# Design review: an antibody Fv against a Trm112 family protein

The target was a Trm112 family protein from Dadabacteria bacterium.

Target sequence: MIDKELLEILVCPETGEPLEEAGREIIDRLNELVEIGTLVDRSGERVSEKIEGGLICRGGKYLYPVRENIPILLIENSIPAA

Starting Fv, numbered sequentially along each chain: VH: EVQLVESGGGLIQPGGSLRLSCAASGLILKKSVMSWVRQAPGKGLEWVSVIGRYIPPEYADSVKGRFTISRDNSKNTLYLQMNSLRAEDTAVYYCARKKYYDHSWGQGTLVTVSS VL: DIQMTQSPSSLSASVGDRVTITCQASQDIKIFLNWYQQKPGKAPKLLIYDASKLQTGVPSRFSGSGSGTDFTFTISSLQPEDIATYYCQQHYQFLFTFGQGTRLEIK

This is the structural model for those sequences.
């Protein structure tokens, strides 16, 4: 769970737009892709571990994973969310 | 062990309908990513449709609007409803569970669409 | 969709020969390519996953290599039981696609 105060100041590293927590439906869908081995991040690396949460910008093409309550705000580690 | 057993194939005229079944054991179908893959006689493999727990039904363009994938979780059974069948739908149809390193396939059921 | 093109479409070789099959993807799929063996009347069997990793129980004469768009499958010493059709299959994108297959026969 991301600190609400931190979330208010975070912006997408690619666009500068505000970020919001990804909904459960998106996270569950991406984790099903993790399970069948078809999910890759933008660097081309397989996402092999369950995604516990993520941040997505308005218009929602890419998700930035949150691991152990730390957002990974690197473009190359972002995950296609559509 | 995972077992997938397809049934419901047969001979049908163009324009007809068939429903294929895939009875699963050794897995929980409602939690699995399941697909139908077909193989026309003497030709290669073609995916047809997929359904997951969270992944909605998806279809190959060649069957969209005619085929419907579904499941009955109480019977642990996957279905493929095939309507408006065409000669090019003639194939062996396989049920498969998709998993990264554990790919399970049924034995297939033959559908023949002929005038 | 990602298209997969195999070469050759068929080939004939002698027992003991080294056999090579290639597969080309229409776009970069990194290493996310599988190789399947299918014998007549049987379901496909996974031999190689992620371009080069040997599936459990598969003989070591089978191997794979490649990344990006160009991939190679090799049988180092052909055995009589290797008569089959071989397929590559990408799993980089959710919509899985197969090559058209390579039919392998013994001379």
């Amino acid at each position: 769970m991301i600190d609400k105060e931190l979330l208010e100041i975070l912006v997408c590293p690619e666009t500068g737009e505000p970020l919001e927590e990804a909904g459960r439906e998106i996270i569950d869908r991406l984790n099903e892709l993790v399970e069948i081995g078809t999910l890759v991040d933008r660097s081309g690396e397989r996402v092999s571990e369950k995604i516990e949460g993520g941040l997505i910008c308005r218009g929602g093409k890419y998700l930035y994973p949150v691991r152990e309550n730390i957002p990974i705000l690197l473009i190359e580690n972002s995950i296609p969310a559509a | 062990e995972v077992q997938l057993v397809e049934s419901g194939g047969g001979l049908i005229q163009p324009g007809g309908s068939l429903r294929l079944s895939c009875a699963a054991s050794g897995l929980i179908l409602k939690k699995s990513v399941m697909s139908w893959v077909r193989q026309a006689p003497g030709k290669g493999l073609e995916w047809v449709s997929v359904i997951g727990r969270y992944i909605p039904p998806e279809y190959a363009d060649s069957v969209k609007g005619r085929f419907t994938i579904s499941r009955d979780n109480s019977k642990n059974t996957l279905y493929l409803q095939m309507n408006s069948l065409r000669a090019e739908d003639t194939a062996v149809y396989y049920c498969a569970r998709k998993k990264y390193y554990d790919h399970s396939w049924g034995q297939g059921t033959l559908v023949t669409v002929s005038s | 969709d990602i298209q997969m093109t195999q070469s050759p479409s068929s080939l004939s070789a002698s027992v003991g020969d080294r056999v090579t099959i290639t597969c080309q993807a229409s776009q970069d799929i990194k290493i996310f390519l599988n190789w399947y063996q299918q014998k007549p009347g049987k379901a496909p069997k996974l031999l190689i996953y992620d371009a080069s990793k040997l599936q459990t129980g598969v003989p070591s004469r089978f191997s794979g290599s490649g990344s990006g768009t160009d991939f190679t499958f090799t049988i180092s010493s052909l055995q009589p039981e290797d008569i089959a059709t071989y397929y590559c299959q990408q799993h980089y994108q959710f919509l899985f696609t197969f090559g058209q297959g390579t039919r392998l026969e013994i001379k």

All structures and binding outcomes here were predicted by computation, and none was measured.

## CDR-H2 and the two CDR3 loops

The first candidate, heavy-chain I55K, ranked lower than the starting design. It replaced a branched hydrophobic side chain in CDR-H2 with a flexible, positive one. Neither design could be placed reliably on the target, so no contact explained the result.

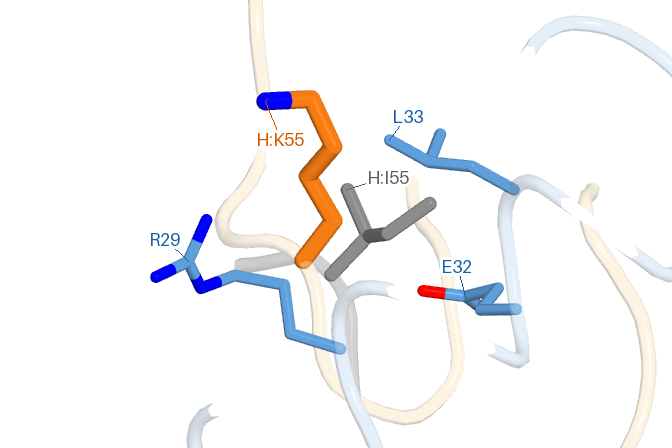
Heavy-chain I55K near target Arg29, Glu32 and Leu33, with the old side chain in gray, the new one in orange and target residues in blue. Throughout, dashed lines are the polar contacts of just the one model drawn; the description keeps to bonds found in a majority of the models.

Heavy-chain G52N and Y54T together were predicted to be harmful. They put small polar side chains in place of a glycine and an aromatic ring in the same loop. The pose remained uncertain, and the starting design stayed the baseline.

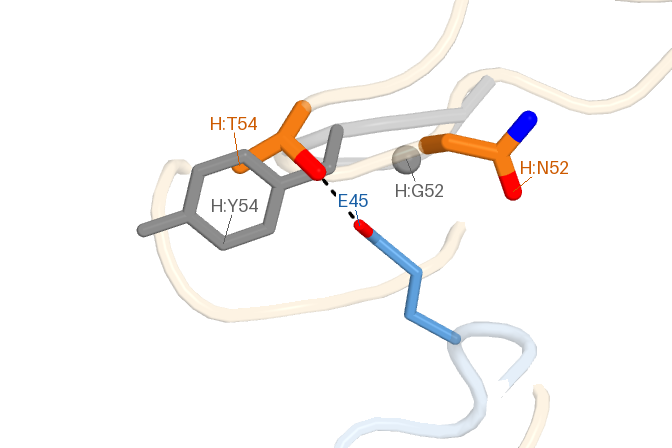
Heavy-chain G52N and Y54T near target Glu45, with the old binder laid onto the new pose.

Pairing heavy-chain Y100N with light-chain F94L made the Fv more likely to bind, by the model. A defined pose emerged, with Asn100 in CDR-H3 grazing target Glu35 and Ile36, and Leu94 in CDR-L3 just reaching target Leu33. Removing two bulky rings may have let the loops settle against the target helix, although neither swap was tested alone. Both were carried into the new baseline.

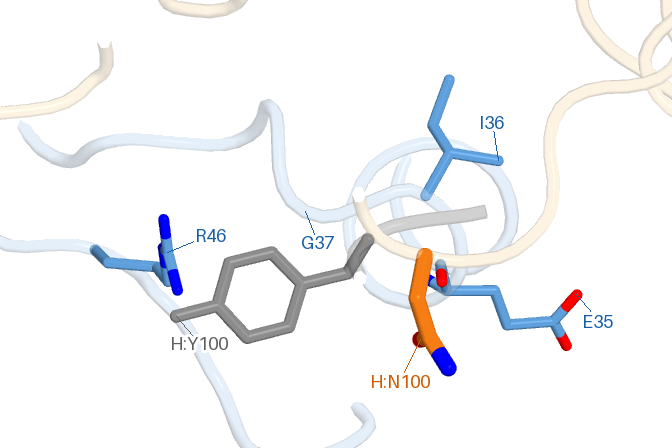
Heavy-chain Y100N with target Glu35, Ile36, Gly37 and Arg46.

## The target helix and the loop that follows it

Heavy-chain K98F with light-chain K30Q was inferior to this baseline by the score. Heavy-chain Lys98 had rested against target Ile36, and light-chain Lys30 against target Gly44. Without the two lysines, the pose became uncertain. Losing two positive charges may have mattered against an acidic target, though neither had formed a salt bridge.

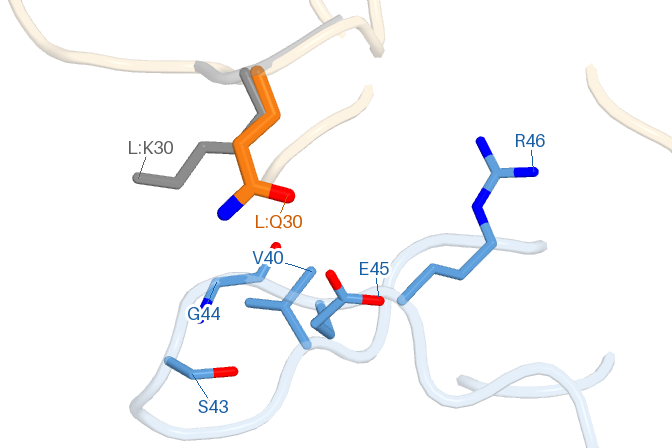
Light-chain K30Q near target Val40, Gly44 and Glu45, with the variant laid onto the earlier design's pose.

The candidate carrying heavy-chain G52F and light-chain Y92R ranked far lower. Gly52 had only brushed target Glu32, while the Tyr92 ring had lain against target Val40. The model could no longer settle on a placement. Arginine was plausibly a poor substitute beside a hydrophobic valine, but this candidate alone could not divide the blame.

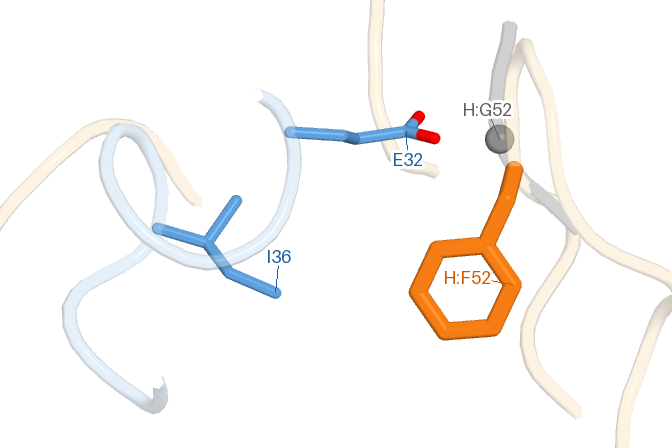
Heavy-chain G52F with target Glu32 and Ile36.

Combining heavy-chain G52F with light-chain H91T was predicted to be very harmful. His91 had made glancing contact with target Gly37, Thr38 and Arg46, and no dependable pose survived the swaps. The shorter threonine may have been unable to reach that loop.

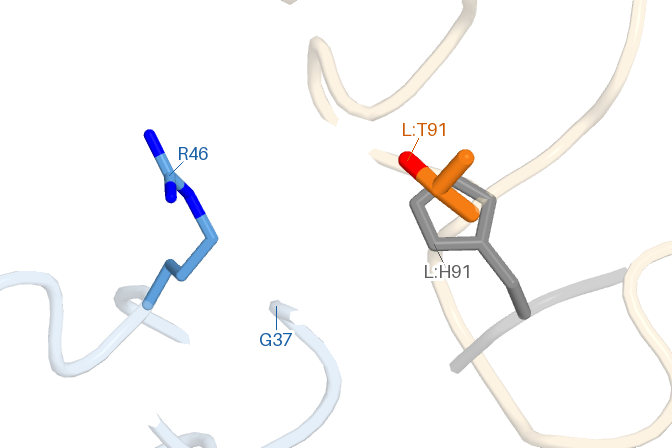
Light-chain H91T with target Gly37 and Arg46.

Light-chain K30Q and I31F left the Fv less likely to bind, by the model. In CDR-L1, Lys30 had touched target Gly44, whereas Ile31 had no consistent partner. The candidate's placement was too uncertain to show whether the lost charge or the added ring mattered more.

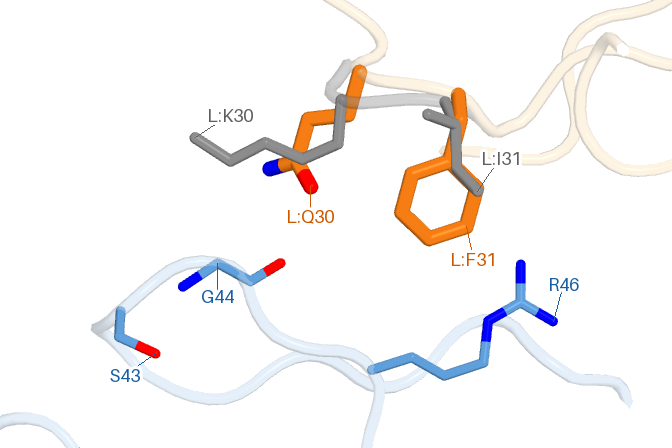
Light-chain K30Q and I31F with target Ser43, Gly44 and Arg46.

Heavy-chain V33I ranked far below the baseline. Val33 in CDR-H1 had sat against target Glu32 and Ile36, one helical turn apart. A single extra carbon was enough to unsettle the pose, which suggested a close fit against the helix.

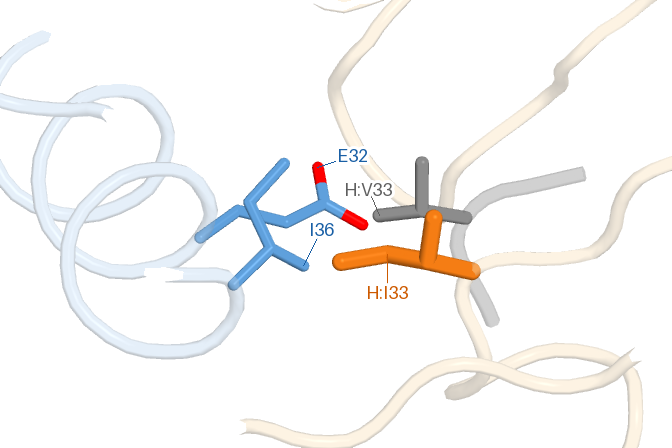
Heavy-chain V33I with target Glu32 and Ile36.

On its own, heavy-chain G52F was inferior by the score. Glycine's light touch on target Glu32 gave way to an unresolved pose, so the ring apparently did not suit this baseline. The drop was smaller than when light-chain Y92R or H91T accompanied it, implying that each of those had added harm.

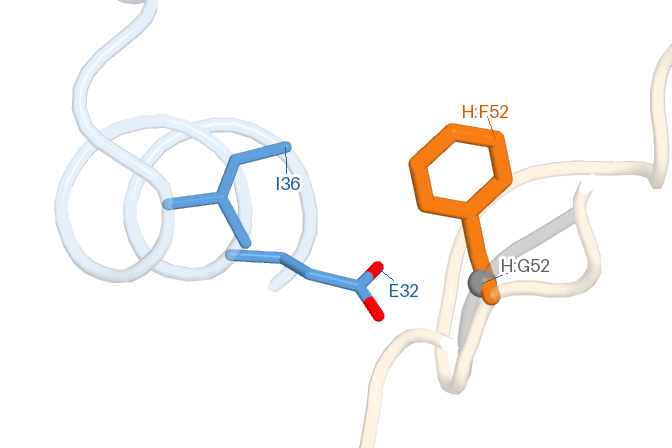
Heavy-chain G52F beside target Glu32 and Ile36.

With heavy-chain Y54R, the Fv was much less likely to bind, by the model. Tyr54 had lain across target Asp28, Arg29 and Glu32, with a backbone hydrogen bond to Glu32. Arginine offered a charge complementary to the two acids, yet yielded no reliable pose. The broad ring probably mattered more, and target Arg29 may have repelled the new charge.

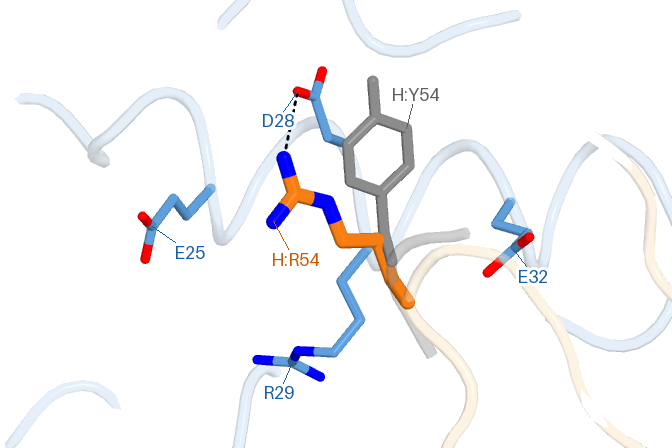
Heavy-chain Y54R with target Glu25, Asp28, Arg29 and Glu32.

Light-chain K30L ranked lower. Leucine met target Gly44 just as lysine had, so the contacts did not explain the drop. Every candidate that removed this lysine fell behind, hinting that its charge or flexibility was useful.

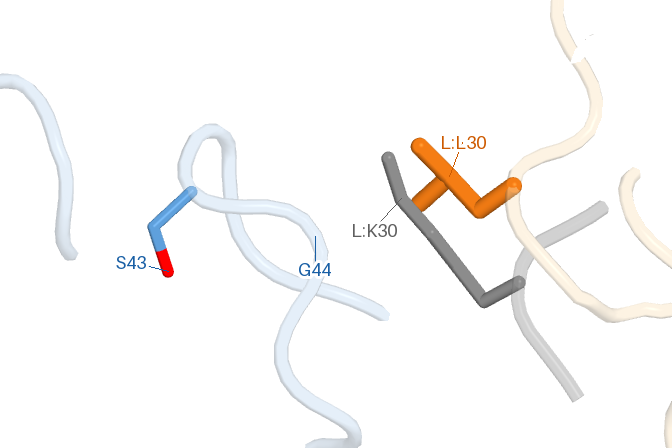
Light-chain K30L with target Ser43 and Gly44.

Light-chain F96Y was predicted to be harmless, ranking about level with the baseline. Phe96 in CDR-L3 had leaned on target Ile36 and Thr38, whereas tyrosine made a hydrogen bond to Thr38. Packing seemed to have been traded for a polar contact of similar worth, and the swap was not kept.

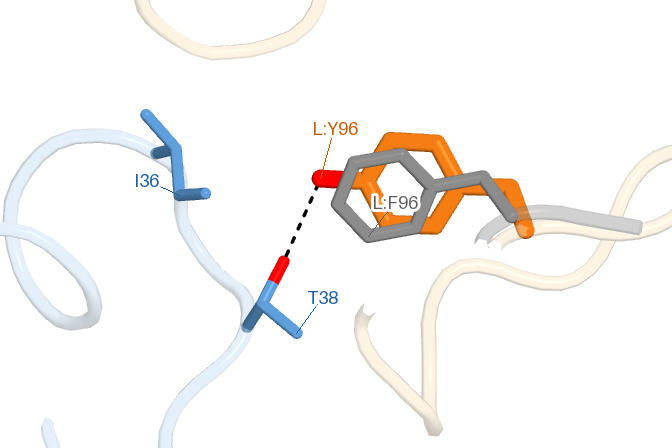
Light-chain F96Y with target Ile36 and Thr38.

## Around target Glu32, Thr38 and Arg46

Heavy-chain G52F together with light-chain F32V was superior by the score. Phe52 now pressed against target Glu32, which glycine had scarcely reached. In CDR-L1, Phe32 had contacted target Val40 and Arg46, while the smaller valine met Thr38 instead.

The surrounding contacts shifted too. Heavy-chain Asn100 gained a backbone-to-backbone hydrogen bond with target Glu35, and heavy-chain Ile55 moved from target Glu32 to Arg29. Light-chain Lys30 moved from target Gly44 to Val40, and light-chain Phe96 lost target Thr38. Since G52F alone had ranked lower, the smaller light-chain residue may have let the Fv reseat and accommodate the new ring. F32V was never tested alone, so any benefit from Phe52 remained unproven. Both swaps entered the baseline.

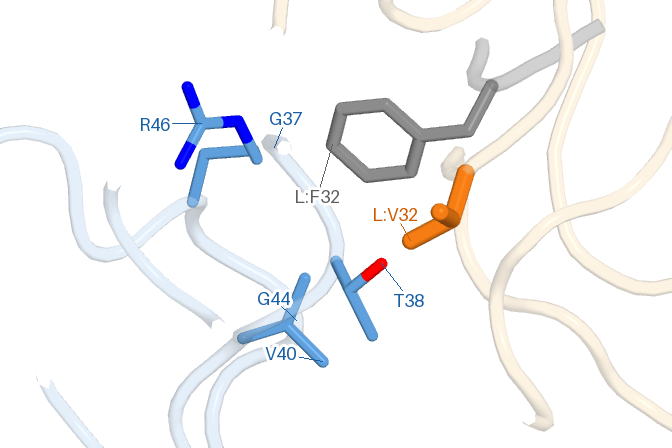
Light-chain F32V with target Thr38, Val40 and Arg46.

On this baseline, heavy-chain V33I was predicted to be harmful. Isoleucine kept valine's contacts with target Glu32 and Ile36 and added Glu35, while heavy-chain Arg53 gained salt bridges to both glutamates. The added contacts did not account for the drop, though crowding or the cost of burying charged groups may have outweighed them.

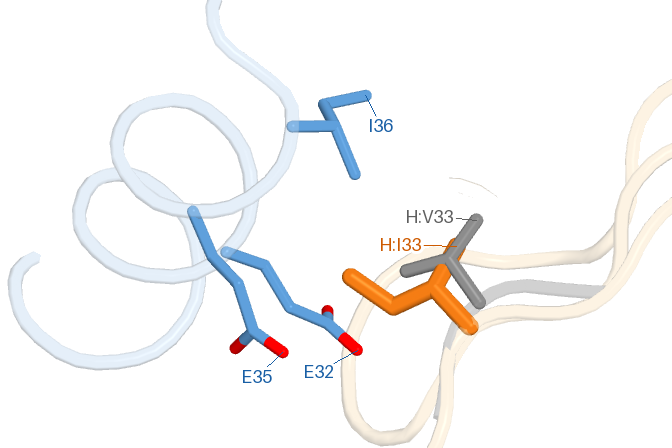
Heavy-chain V33I with target Glu32, Glu35 and Ile36.

Light-chain D50Y was far inferior by the score. Asp50 in CDR-L2 had formed a salt bridge with target Arg46. Tyrosine still touched that arginine, reached target Gly37 and hydrogen-bonded to the backbone of target Leu39, but supplied no countercharge. Light-chain Lys53 now sat close to the like-charged Arg46, and light-chain His91 lost its contact with target Gly37 and a hydrogen bond to Thr38. The charge pair had probably anchored this side of the interface.

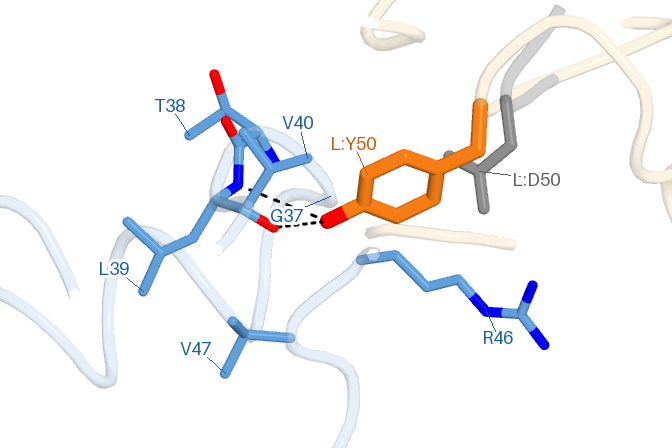
Light-chain D50Y with target Gly37, Leu39 and Arg46.

Heavy-chain V33Y plus light-chain H91Y made binding far less likely, by the model. Val33 had fitted against target Glu32 and Ile36, while His91 had touched target Gly37 and hydrogen-bonded to Thr38 through both backbone and side chain. With two tyrosines, no convincing pose was found. Excess bulk at either site could have been responsible.

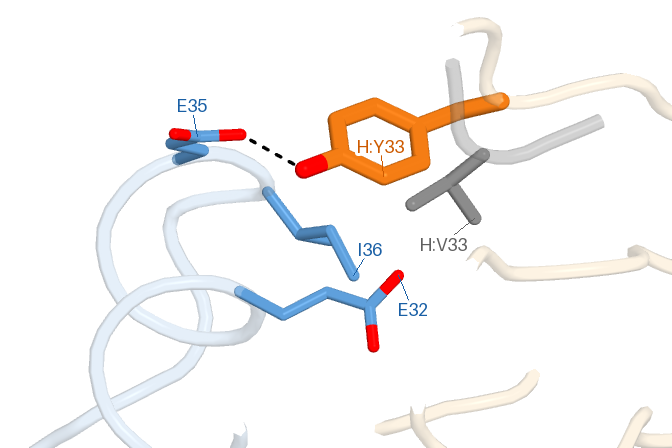
Heavy-chain V33Y with target Glu32, Glu35 and Ile36.

Heavy-chain R53Q was predicted to be helpful and joined the baseline. Glutamine preserved the backbone hydrogen bond to target Glu32, which required no positive side chain. Light-chain His91 gained a hydrogen bond to the backbone of target Ile36, while light-chain Val32 lost touch with target Thr38. Arginine had made no salt bridge in the baseline, so a shorter, neutral residue may have eased the fit at little cost.

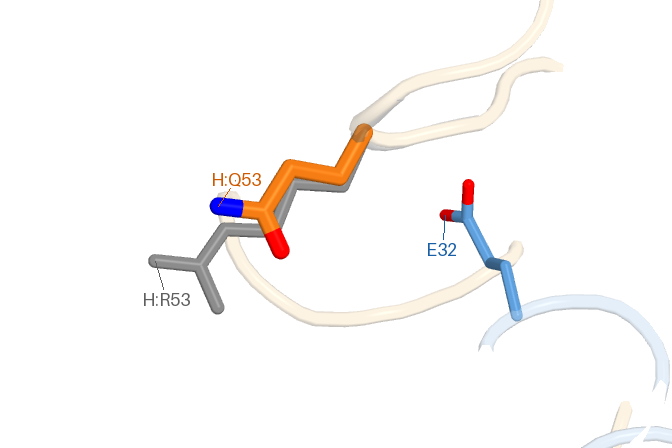
Heavy-chain R53Q with target Glu32.

Heavy-chain V33I, now alongside Gln53, ranked lower. Isoleucine again added target Glu35 to its contacts with Glu32 and Ile36, and heavy-chain Phe52 and light-chain Phe96 both picked up target Ile36. However, light-chain Ile31 lost target Arg46, light-chain Leu94 lost target Leu33, and light-chain Lys53 approached the positive Arg46. The larger side chain seemed to add central packing at the expense of the edges, and valine stayed.

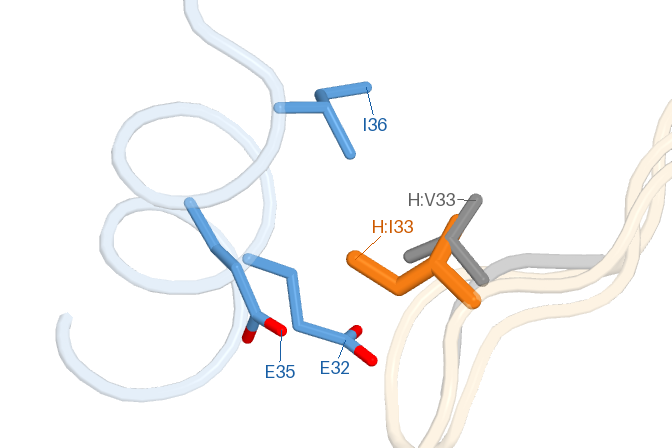
Heavy-chain V33I beside target Glu32, Glu35 and Ile36.

## The whole interface

The best design carried heavy-chain G52F, R53Q and Y100N with light-chain F32V and F94L. It ranked far higher than the start, and its interface was predicted with moderate confidence.

Final Fv: VH: EVQLVESGGGLIQPGGSLRLSCAASGLILKKSVMSWVRQAPGKGLEWVSVIFQYIPPEYADSVKGRFTISRDNSKNTLYLQMNSLRAEDTAVYYCARKKNYDHSWGQGTLVTVSS VL: DIQMTQSPSSLSASVGDRVTITCQASQDIKIVLNWYQQKPGKAPKLLIYDASKLQTGVPSRFSGSGSGTDFTFTISSLQPEDIATYYCQQHYQLLFTFGQGTRLEIK

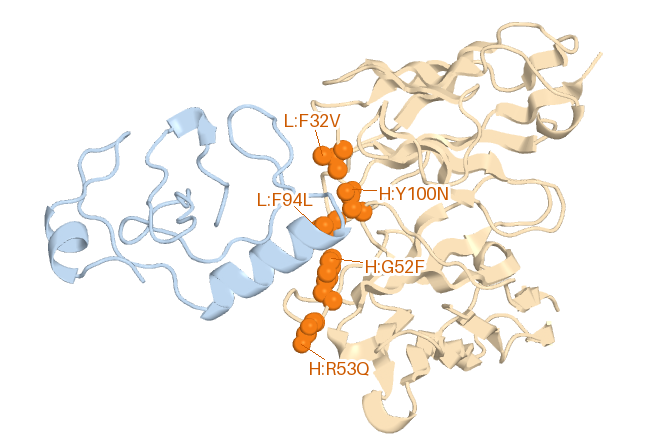
The whole final complex, with the target in pale blue, the binder in pale orange and side chains that differ from the start as orange spheres.

Along the target helix, the predictions favored an aromatic heavy-chain Tyr54 across target Asp28, Arg29 and Glu32, a hydrophobic heavy-chain Ile55 against target Arg29 and Leu33, and a compact heavy-chain Val33 against target Glu32 and Ile36. Heavy-chain position 53 bonded through its backbone and did better as glutamine than as arginine. The smaller heavy-chain Asn100 and light-chain Leu94 were favored as a pair, and heavy-chain Phe52 only alongside light-chain Val32.

Along the target loop, the favored light chain offered an acidic Asp50 to target Arg46, a hydrogen-bonding His91 to target Ile36 and Thr38, and Tyr92 and Lys30 to target Val40. The predictions argued against enlarging heavy-chain Val33, putting positive charge at heavy-chain 54 or 55, and giving up light-chain Asp50 or Lys30, even where a swap brought additional contacts.